Designing an antibody Fv against a Pseudomonas thioredoxin family protein

The target is a thioredoxin family protein from Pseudomonas: MPIRDVSEAEFNRAMHLLGMPALLYVWAPWCAPCRLFSPIYQQTVTPFPGVAAFRINAASAPQIQTALNLATVPAVLAFNRDGKETGRFIGLKNGQQLHEWVLAHLTTPAPPSPR

The starting Fv, numbered sequentially along each chain, is: VH: QVQLQQSGPGLVKPSGTLSLTCAVSGASGARFFEWSWVRQSPGRGLEWIGGIDGFGITTYSPSLKSRVTMSVDQPKNQFSLHLTSVTAADTAVYYCARSVHRKDYWGQGTLVTVSS VL: DIQLTQSPSSLSVSVGDRVTITCRASQATESMLAWYQQKPGKAPKLLLYAASQLLSGVPSRFSGSGSGTDFTLTISSLQPEDFATYYCQHYSDDIFFGGGTKVEIK

Co-folded model of the target and the binder:
Amino acid sequence: MPIRDVSEAEFNRAMHLLGMPALLYVWAPWCAPCRLFSPIYQQTVTPFPGVAAFRINAASAPQIQTALNLATVPAVLAFNRDGKETGRFIGLKNGQQLHEWVLAHLTTPAPPSPR
Amino acid sequence: QVQLQQSGPGLVKPSGTLSLTCAVSGASGARFFEWSWVRQSPGRGLEWIGGIDGFGITTYSPSLKSRVTMSVDQPKNQFSLHLTSVTAADTAVYYCARSVHRKDYWGQGTLVTVSS
Amino acid sequence: DIQLTQSPSSLSVSVGDRVTITCRASQATESMLAWYQQKPGKAPKLLLYAASQLLSGVPSRFSGSGSGTDFTLTISSLQPEDFATYYCQHYSDDIFFGGGTKVEIK
């Protein structure tokens, strides 16, 4: 699946009408570890079928870290098909670590939607 | 269940300000959602006016951006629209809406007529 | 800005007919396209999102297809409750509606 660059508003719109698991990678230009991780995310996540893959530049999305309660970047968050967060990590993973992490978090069943 | 109730005057004078409020009841604590205003006139169909999302980001239709403001009063669970400098072209049925978890909730609609 | 052109603007059809409505975007939309149904005096009702995904509770006779710039809503066998106006909507960046297609009794 191609990875989509999104603004805060675009990510919100995609997520409230989401019908599949999703990943969000949060990065910033001032983040030196992000330079190493961005190609890992791209290469590792693109082959996964049935996942909506996003990335967001915190420099152009100033509220994203506060809204997601993220102290630092790089960060990856996983969401089920109902838009509920199933996991996150902050910092680096290599390709194998990221692959295993994504598998573990894309198969979690969605809880019933609240009414 | 989520219900949206609209209020505001149905008649506005030209060059005045259109002001509408949408009260929400039964809303759950969803992370990803959007409050929006949409209007509908016989000549132009449905037109999105703007919205405020769960991150607090406000977006406005490019054609209305200079005349529109929106706000949320979180303690009252109310979502408001203000459109300034109205003309007859702003005569329409106005709807508030809340989109969340692949569900769409709409207010009852308010016909606003701009007439002297 | 993405412009959405719906065709046809109206249809006269009978119960049981297959109905096809098209929506063309002025540029590619990444399949961030929804379909709404609206009956007179009522607010619009979301039927489909992401071009082809039916909301829970929407009858299976409704289907959506398409990608890029060309999208289609199909009703496989029209029922009496399906006489309405149908709108497509793009929702990725800015939000735009198509002009609508009125489906009315022949």

All structures and outcomes here come from computation, not from experiment.

If you try glutamate in place of light-chain Asp93, what do you anticipate for binding? Result: essentially no predicted change. Either residue hydrogen bonds through its backbone to target Arg13 and rests against the similarly charged target Glu10. Lengthening the side chain alters neither relationship, and the starting design remains the incumbent.

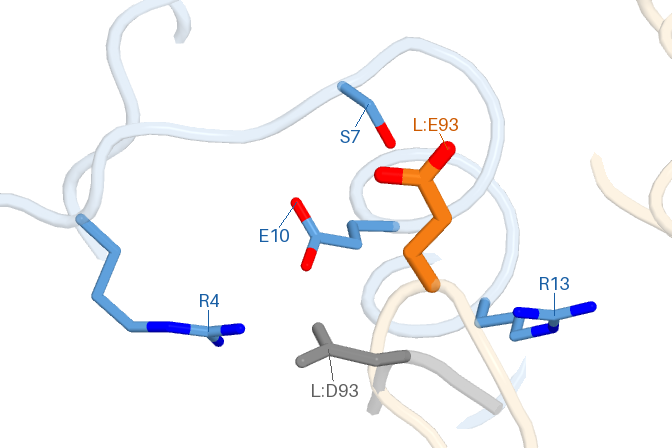
Glutamate (orange) in place of light-chain Asp93 (gray), with target Arg4, Ser7, Glu10 and Arg13 in blue. Throughout, dashed lines are the polar contacts of just the one model drawn; the description keeps to bonds found in a majority of the models.

Does glycine in place of light-chain Ser92 sacrifice binding strength? Result: no, predicted strength improves. Serine only grazes the target, whereas the glycine backbone hydrogen bonds to target Arg13, and light-chain Met32 gains packing against target Arg4 and Glu10. Glycine's conformational freedom may let the loop settle closer. This variant becomes the incumbent.

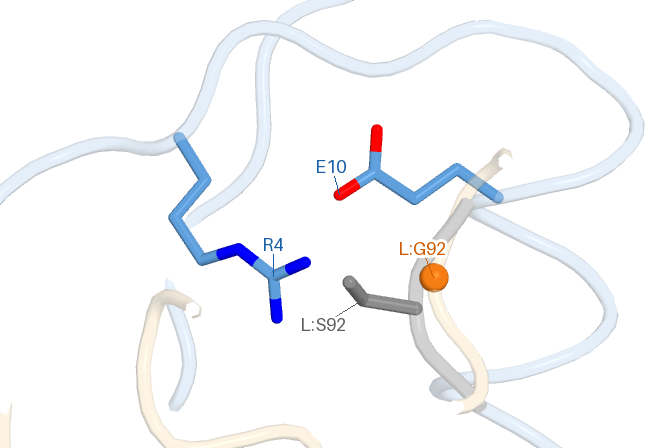
Glycine in place of light-chain Ser92, with target Arg4 and Glu10.

Would you expect tryptophan in place of heavy-chain Asp53, histidine in place of heavy-chain Ile57 and methionine in place of light-chain Tyr49 to destabilise the complex? Result: yes, it is likely much less stable. The original residues lie against target Asn12, Glu8 and Leu17, respectively. The variant cannot be placed reliably, so contacts cannot identify a culprit. The incumbent stays.

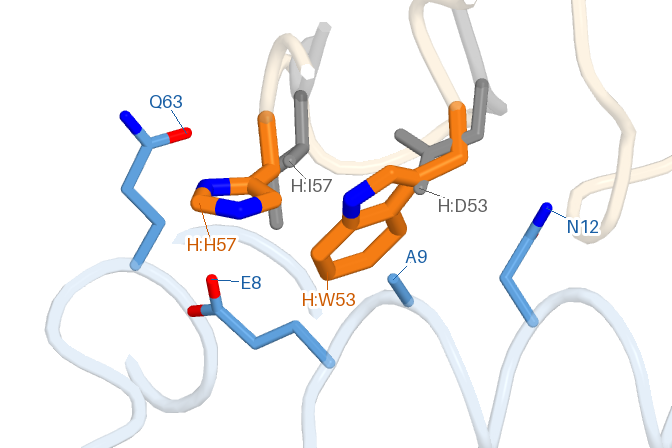
Tryptophan and histidine in place of heavy-chain Asp53 and Ile57, with target Glu8, Ala9, Asn12 and Gln63.

Can you order histidine in place of heavy-chain Phe32, lysine in place of heavy-chain Phe55 and methionine in place of light-chain Ile95 without worrying about binding? Result: no, predicted binding drops sharply. In the incumbent, which we keep, Phe32 nestles among target Phe11, Met15, His16 and Phe79, Phe55 covers target Phe11, Asn12, Ile64 and Ala67, and Ile95 meets target Arg13. No dependable arrangement emerges for the variant, perhaps because polar groups suit those largely hydrophobic patches poorly.

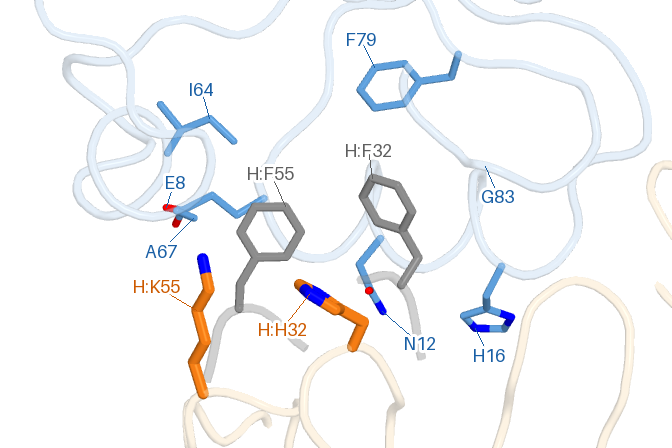
Histidine and lysine in place of heavy-chain Phe32 and Phe55, overlaid on the incumbent's pose, with target His16, Ile64, Ala67 and Phe79.

What verdict describes the binding consequence of isoleucine in place of heavy-chain Phe32, leucine in place of heavy-chain Thr59 and leucine in place of light-chain Gly92? Result: decline, predicted to be large. The variant's placement is uncertain. Thr59 only skims the target, so losing the aromatic ring or the flexible glycine seems a likelier cause, though neither is isolated. The incumbent stands.

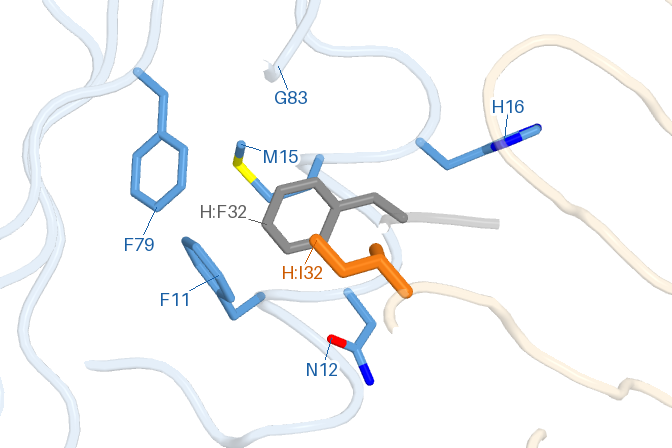
Isoleucine in place of heavy-chain Phe32, with target Phe11, Met15, His16 and Phe79.

What do you anticipate from asparagine in place of Phe55, asparagine in place of His101 and phenylalanine in place of Arg102, all heavy-chain positions? Result: a steep predicted decline. Arg102 forms a salt bridge with target Asp82 and hydrogen bonds to the backbone of target Leu18 and Arg81. A phenyl ring can do neither, and Phe55's ring disappears too. Without a trustworthy structure we cannot divide the blame, and we keep the incumbent.

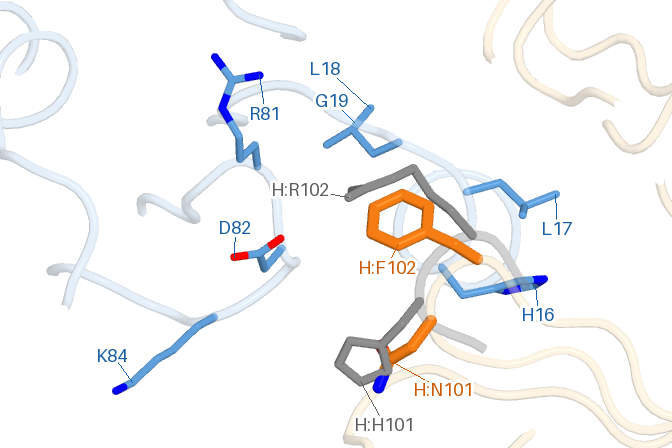
Asparagine and phenylalanine in place of heavy-chain His101 and Arg102, with target His16, Leu18, Arg81 and Asp82.

Do asparagine in place of heavy-chain Asp53, glutamate in place of light-chain Asp93 and valine in place of light-chain Ile95 sacrifice binding strength? Result: no, modelled strength improves. Their own contacts are unchanged and do not explain why: Asn53 touches target Asn12, Glu93 hydrogen bonds to target Ser7 and Arg13, and Val95 leans on Arg13. Elsewhere, heavy-chain Arg31 gains a salt bridge with target Glu85, while nearing the positive target Arg88, and heavy-chain His101 gains a hydrogen bond to target Asp82's backbone. All three replacements carry forward.

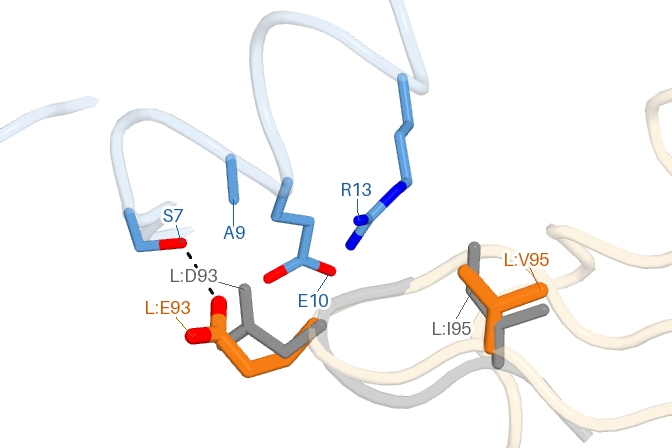
Glutamate and valine in place of light-chain Asp93 and Ile95, with target Ser7, Ala9, Glu10 and Arg13.

Would you expect arginine in place of light-chain Tyr49 to destabilise the complex? Result: yes, severe destabilisation is predicted. This framework tyrosine lies against target Leu17, and with arginine no convincing binding mode appears. A charged group is probably a poor partner for that leucine. Tyrosine stays.

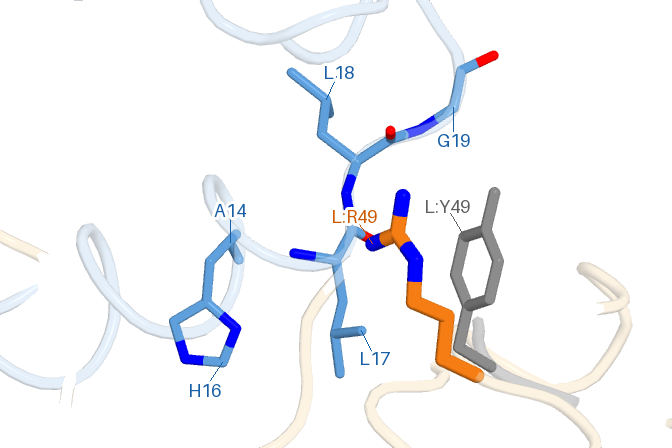
Arginine in place of light-chain Tyr49, overlaid on the incumbent's pose, with target Leu17, Leu18 and Gly19.

Can you order lysine in place of heavy-chain Asn53 without fear of losing binding? Result: no, binding is expected to fall steeply. Aspartate and asparagine both fit against target Asn12, while lysine leaves the complex poorly defined. The site may need a short side chain, although positive charge could also matter. We retain asparagine.

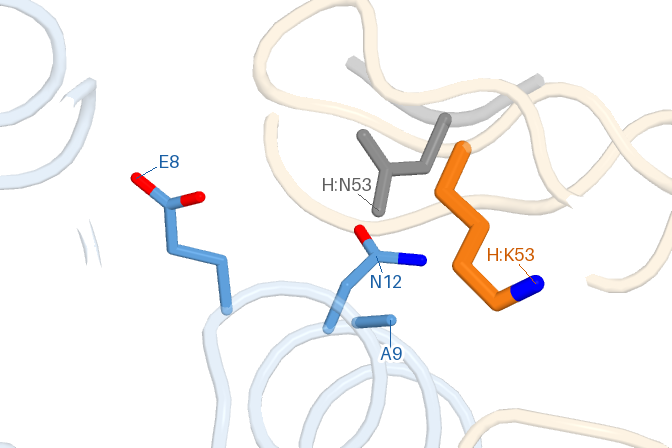
Lysine in place of heavy-chain Asn53, with target Glu8, Ala9 and Asn12.

What follows from tyrosine in place of heavy-chain Phe33, threonine in place of heavy-chain Ser99 and asparagine in place of light-chain Gln53? Result: decline, and a large predicted one. Phe33 brushes target Asn12 and His16, Ser99 brushes His16, and Gln53 has no consistent contact. The variant has no reliable placement, and these sparse contacts do not explain the loss. The incumbent holds.

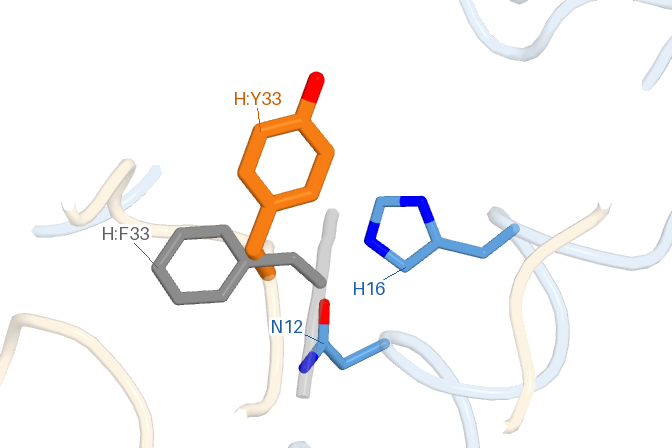
Tyrosine in place of heavy-chain Phe33, with target Asn12 and His16.

If you try aspartate in place of heavy-chain Phe32, what do you anticipate? Result: a large decline in predicted binding. The ring's packing against target Phe11, Met15, His16 and Phe79 disappears, and aspartate instead hydrogen bonds to the backbone of target Lys84 and Glu85. The Fv shifts, and heavy-chain Arg31 loses its salt bridge. New polar contacts apparently cannot repay the lost hydrophobic burial, so phenylalanine stays.

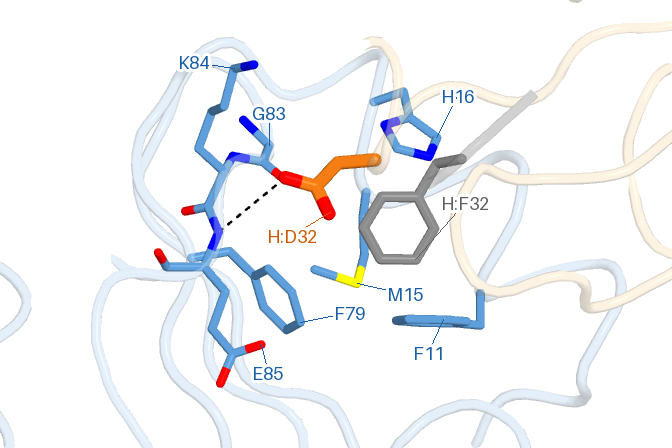
Aspartate in place of heavy-chain Phe32, with target Phe11, Met15, Phe79, Lys84 and Glu85.

Do tyrosine in place of heavy-chain Phe32, aspartate in place of light-chain Tyr49 and arginine in place of light-chain Gly92 sacrifice binding strength? Result: yes, much predicted strength is lost. The variant's contacts cannot be assigned with confidence. A hydroxyl near target Phe79, a charge beside target Leu17 or a bulky cation beside target Arg13 could each be responsible. None carries forward.

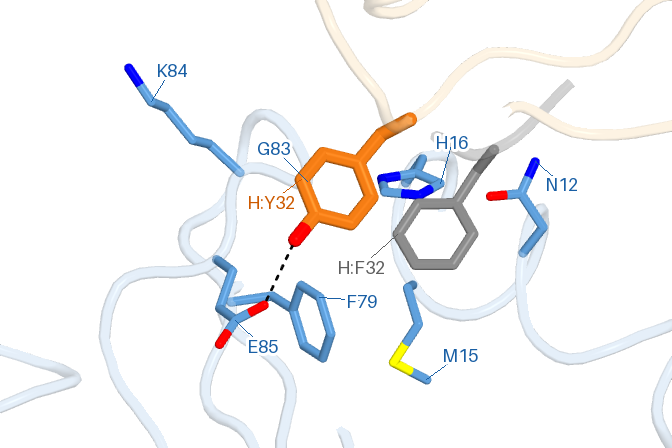
Tyrosine in place of heavy-chain Phe32, with target Met15, His16 and Phe79.

Would you expect tryptophan in place of heavy-chain Arg31 to destabilise the complex? Result: yes, computed stability falls greatly. Arginine touches target Leu68 and pairs with target Glu85, whereas tryptophan merely rests on target Lys84. Heavy-chain Phe55 also loses target Ile64, and heavy-chain His101 loses its hydrogen bond to target Asp82's side chain. The salt bridge seems worth having despite nearby target Arg88, and arginine remains.

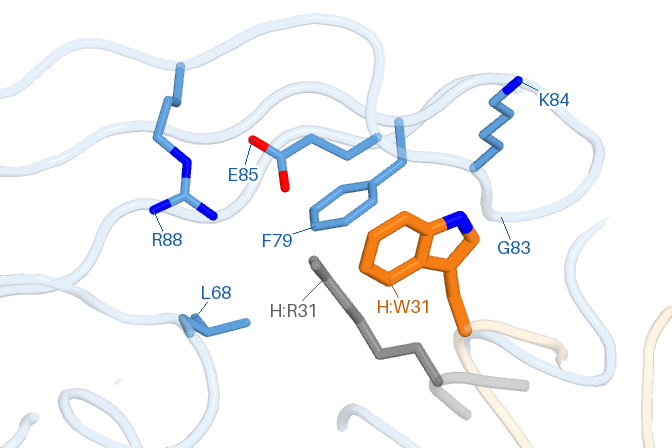
Tryptophan in place of heavy-chain Arg31, with target Leu68, Lys84, Glu85 and Arg88.

Can you order glycine in place of heavy-chain His101 without worrying about binding? Result: no, predicted binding drops. Glycine preserves the backbone-to-backbone hydrogen bond with target His16 but gives up histidine's packing and hydrogen bonding with target Asp82. The surviving backbone link may be why the loss is not severe. We keep histidine.

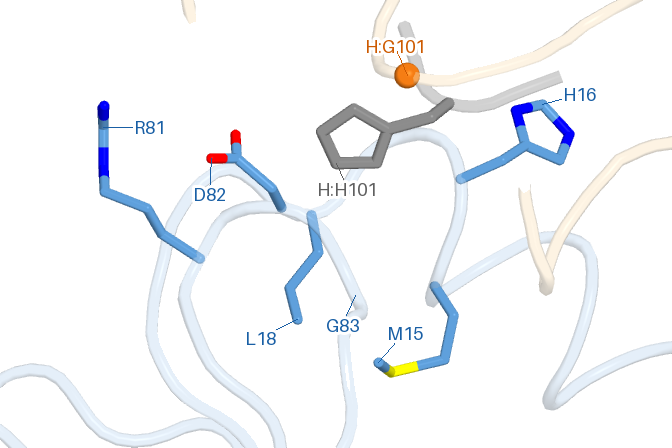
Glycine in place of heavy-chain His101, with target His16, Arg81 and Asp82.

Which verdict describes the binding consequence of serine in place of heavy-chain Gly54, leucine in place of heavy-chain Ile57 and phenylalanine in place of light-chain Tyr49? Result: improvement, predicted to be large. Serine hydrogen bonds to target Asn12, which glycine hardly reaches. Leucine keeps target Glu8 and trades target Gln63 for Ala9. Phenylalanine extends the packing from target Leu17 to Leu18 and Gly19. Together these apparently outweigh heavy-chain His101 losing its hydrogen bond to target Asp82's side chain, though no replacement can be credited alone. This variant becomes the incumbent.

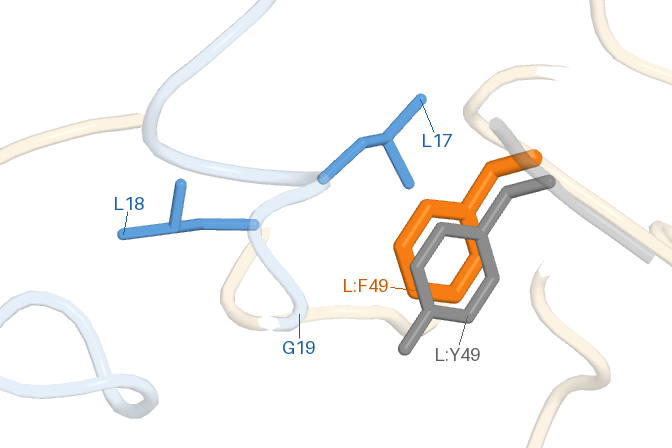
Phenylalanine in place of light-chain Tyr49, with target Leu17, Leu18 and Gly19.

The best design overall, predicted to bind far better than the start, carries heavy-chain Asn53, Ser54 and Leu57 with light-chain Phe49, Gly92, Glu93 and Val95: VH: QVQLQQSGPGLVKPSGTLSLTCAVSGASGARFFEWSWVRQSPGRGLEWIGGINSFGLTTYSPSLKSRVTMSVDQPKNQFSLHLTSVTAADTAVYYCARSVHRKDYWGQGTLVTVSS VL: DIQLTQSPSSLSVSVGDRVTITCRASQATESMLAWYQQKPGKAPKLLLFAASQLLSGVPSRFSGSGSGTDFTLTISSLQPEDFATYYCQHYGEDVFFGGGTKVEIK

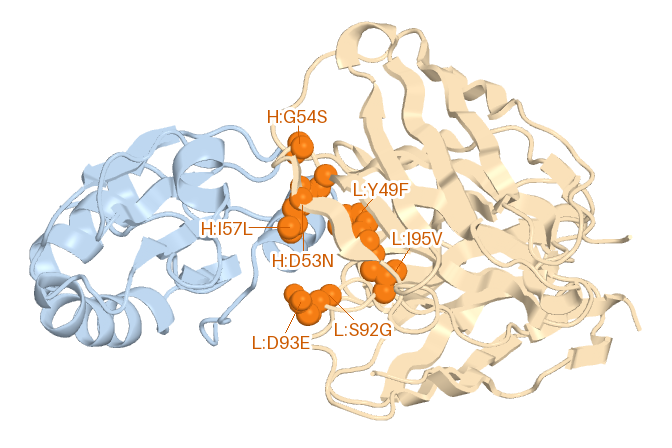
The whole final complex, with the target pale blue, the binder pale orange and side chains that differ from the start as orange spheres.

What, then, does this target want? The predictions favor aromatic rings on its hydrophobic patches: heavy-chain Phe32 against target Phe11, Met15 and Phe79, heavy-chain Phe55 against target Phe11, Ile64 and Ala67, and light-chain Phe49 against target Leu17 and Leu18. Around these they favor complementary polar groups, with heavy-chain Arg31 facing target Glu85, and heavy-chain His101 and Arg102 facing target Asp82. They also favor small polar residues at heavy-chain 53 and 54 beside target Asn12, and glycine at light-chain 92 beside target Arg13. The case for heavy-chain Ser54, Phe55 and Arg102 rests only on contacts and combined replacements.

The predictions disfavor aspartate at heavy-chain 32, arginine at light-chain 49, lysine at heavy-chain 53, tryptophan at heavy-chain 31 and removal of the side chain at heavy-chain 101. Even conservative replacements with little target contact can, in combination, cost much predicted binding.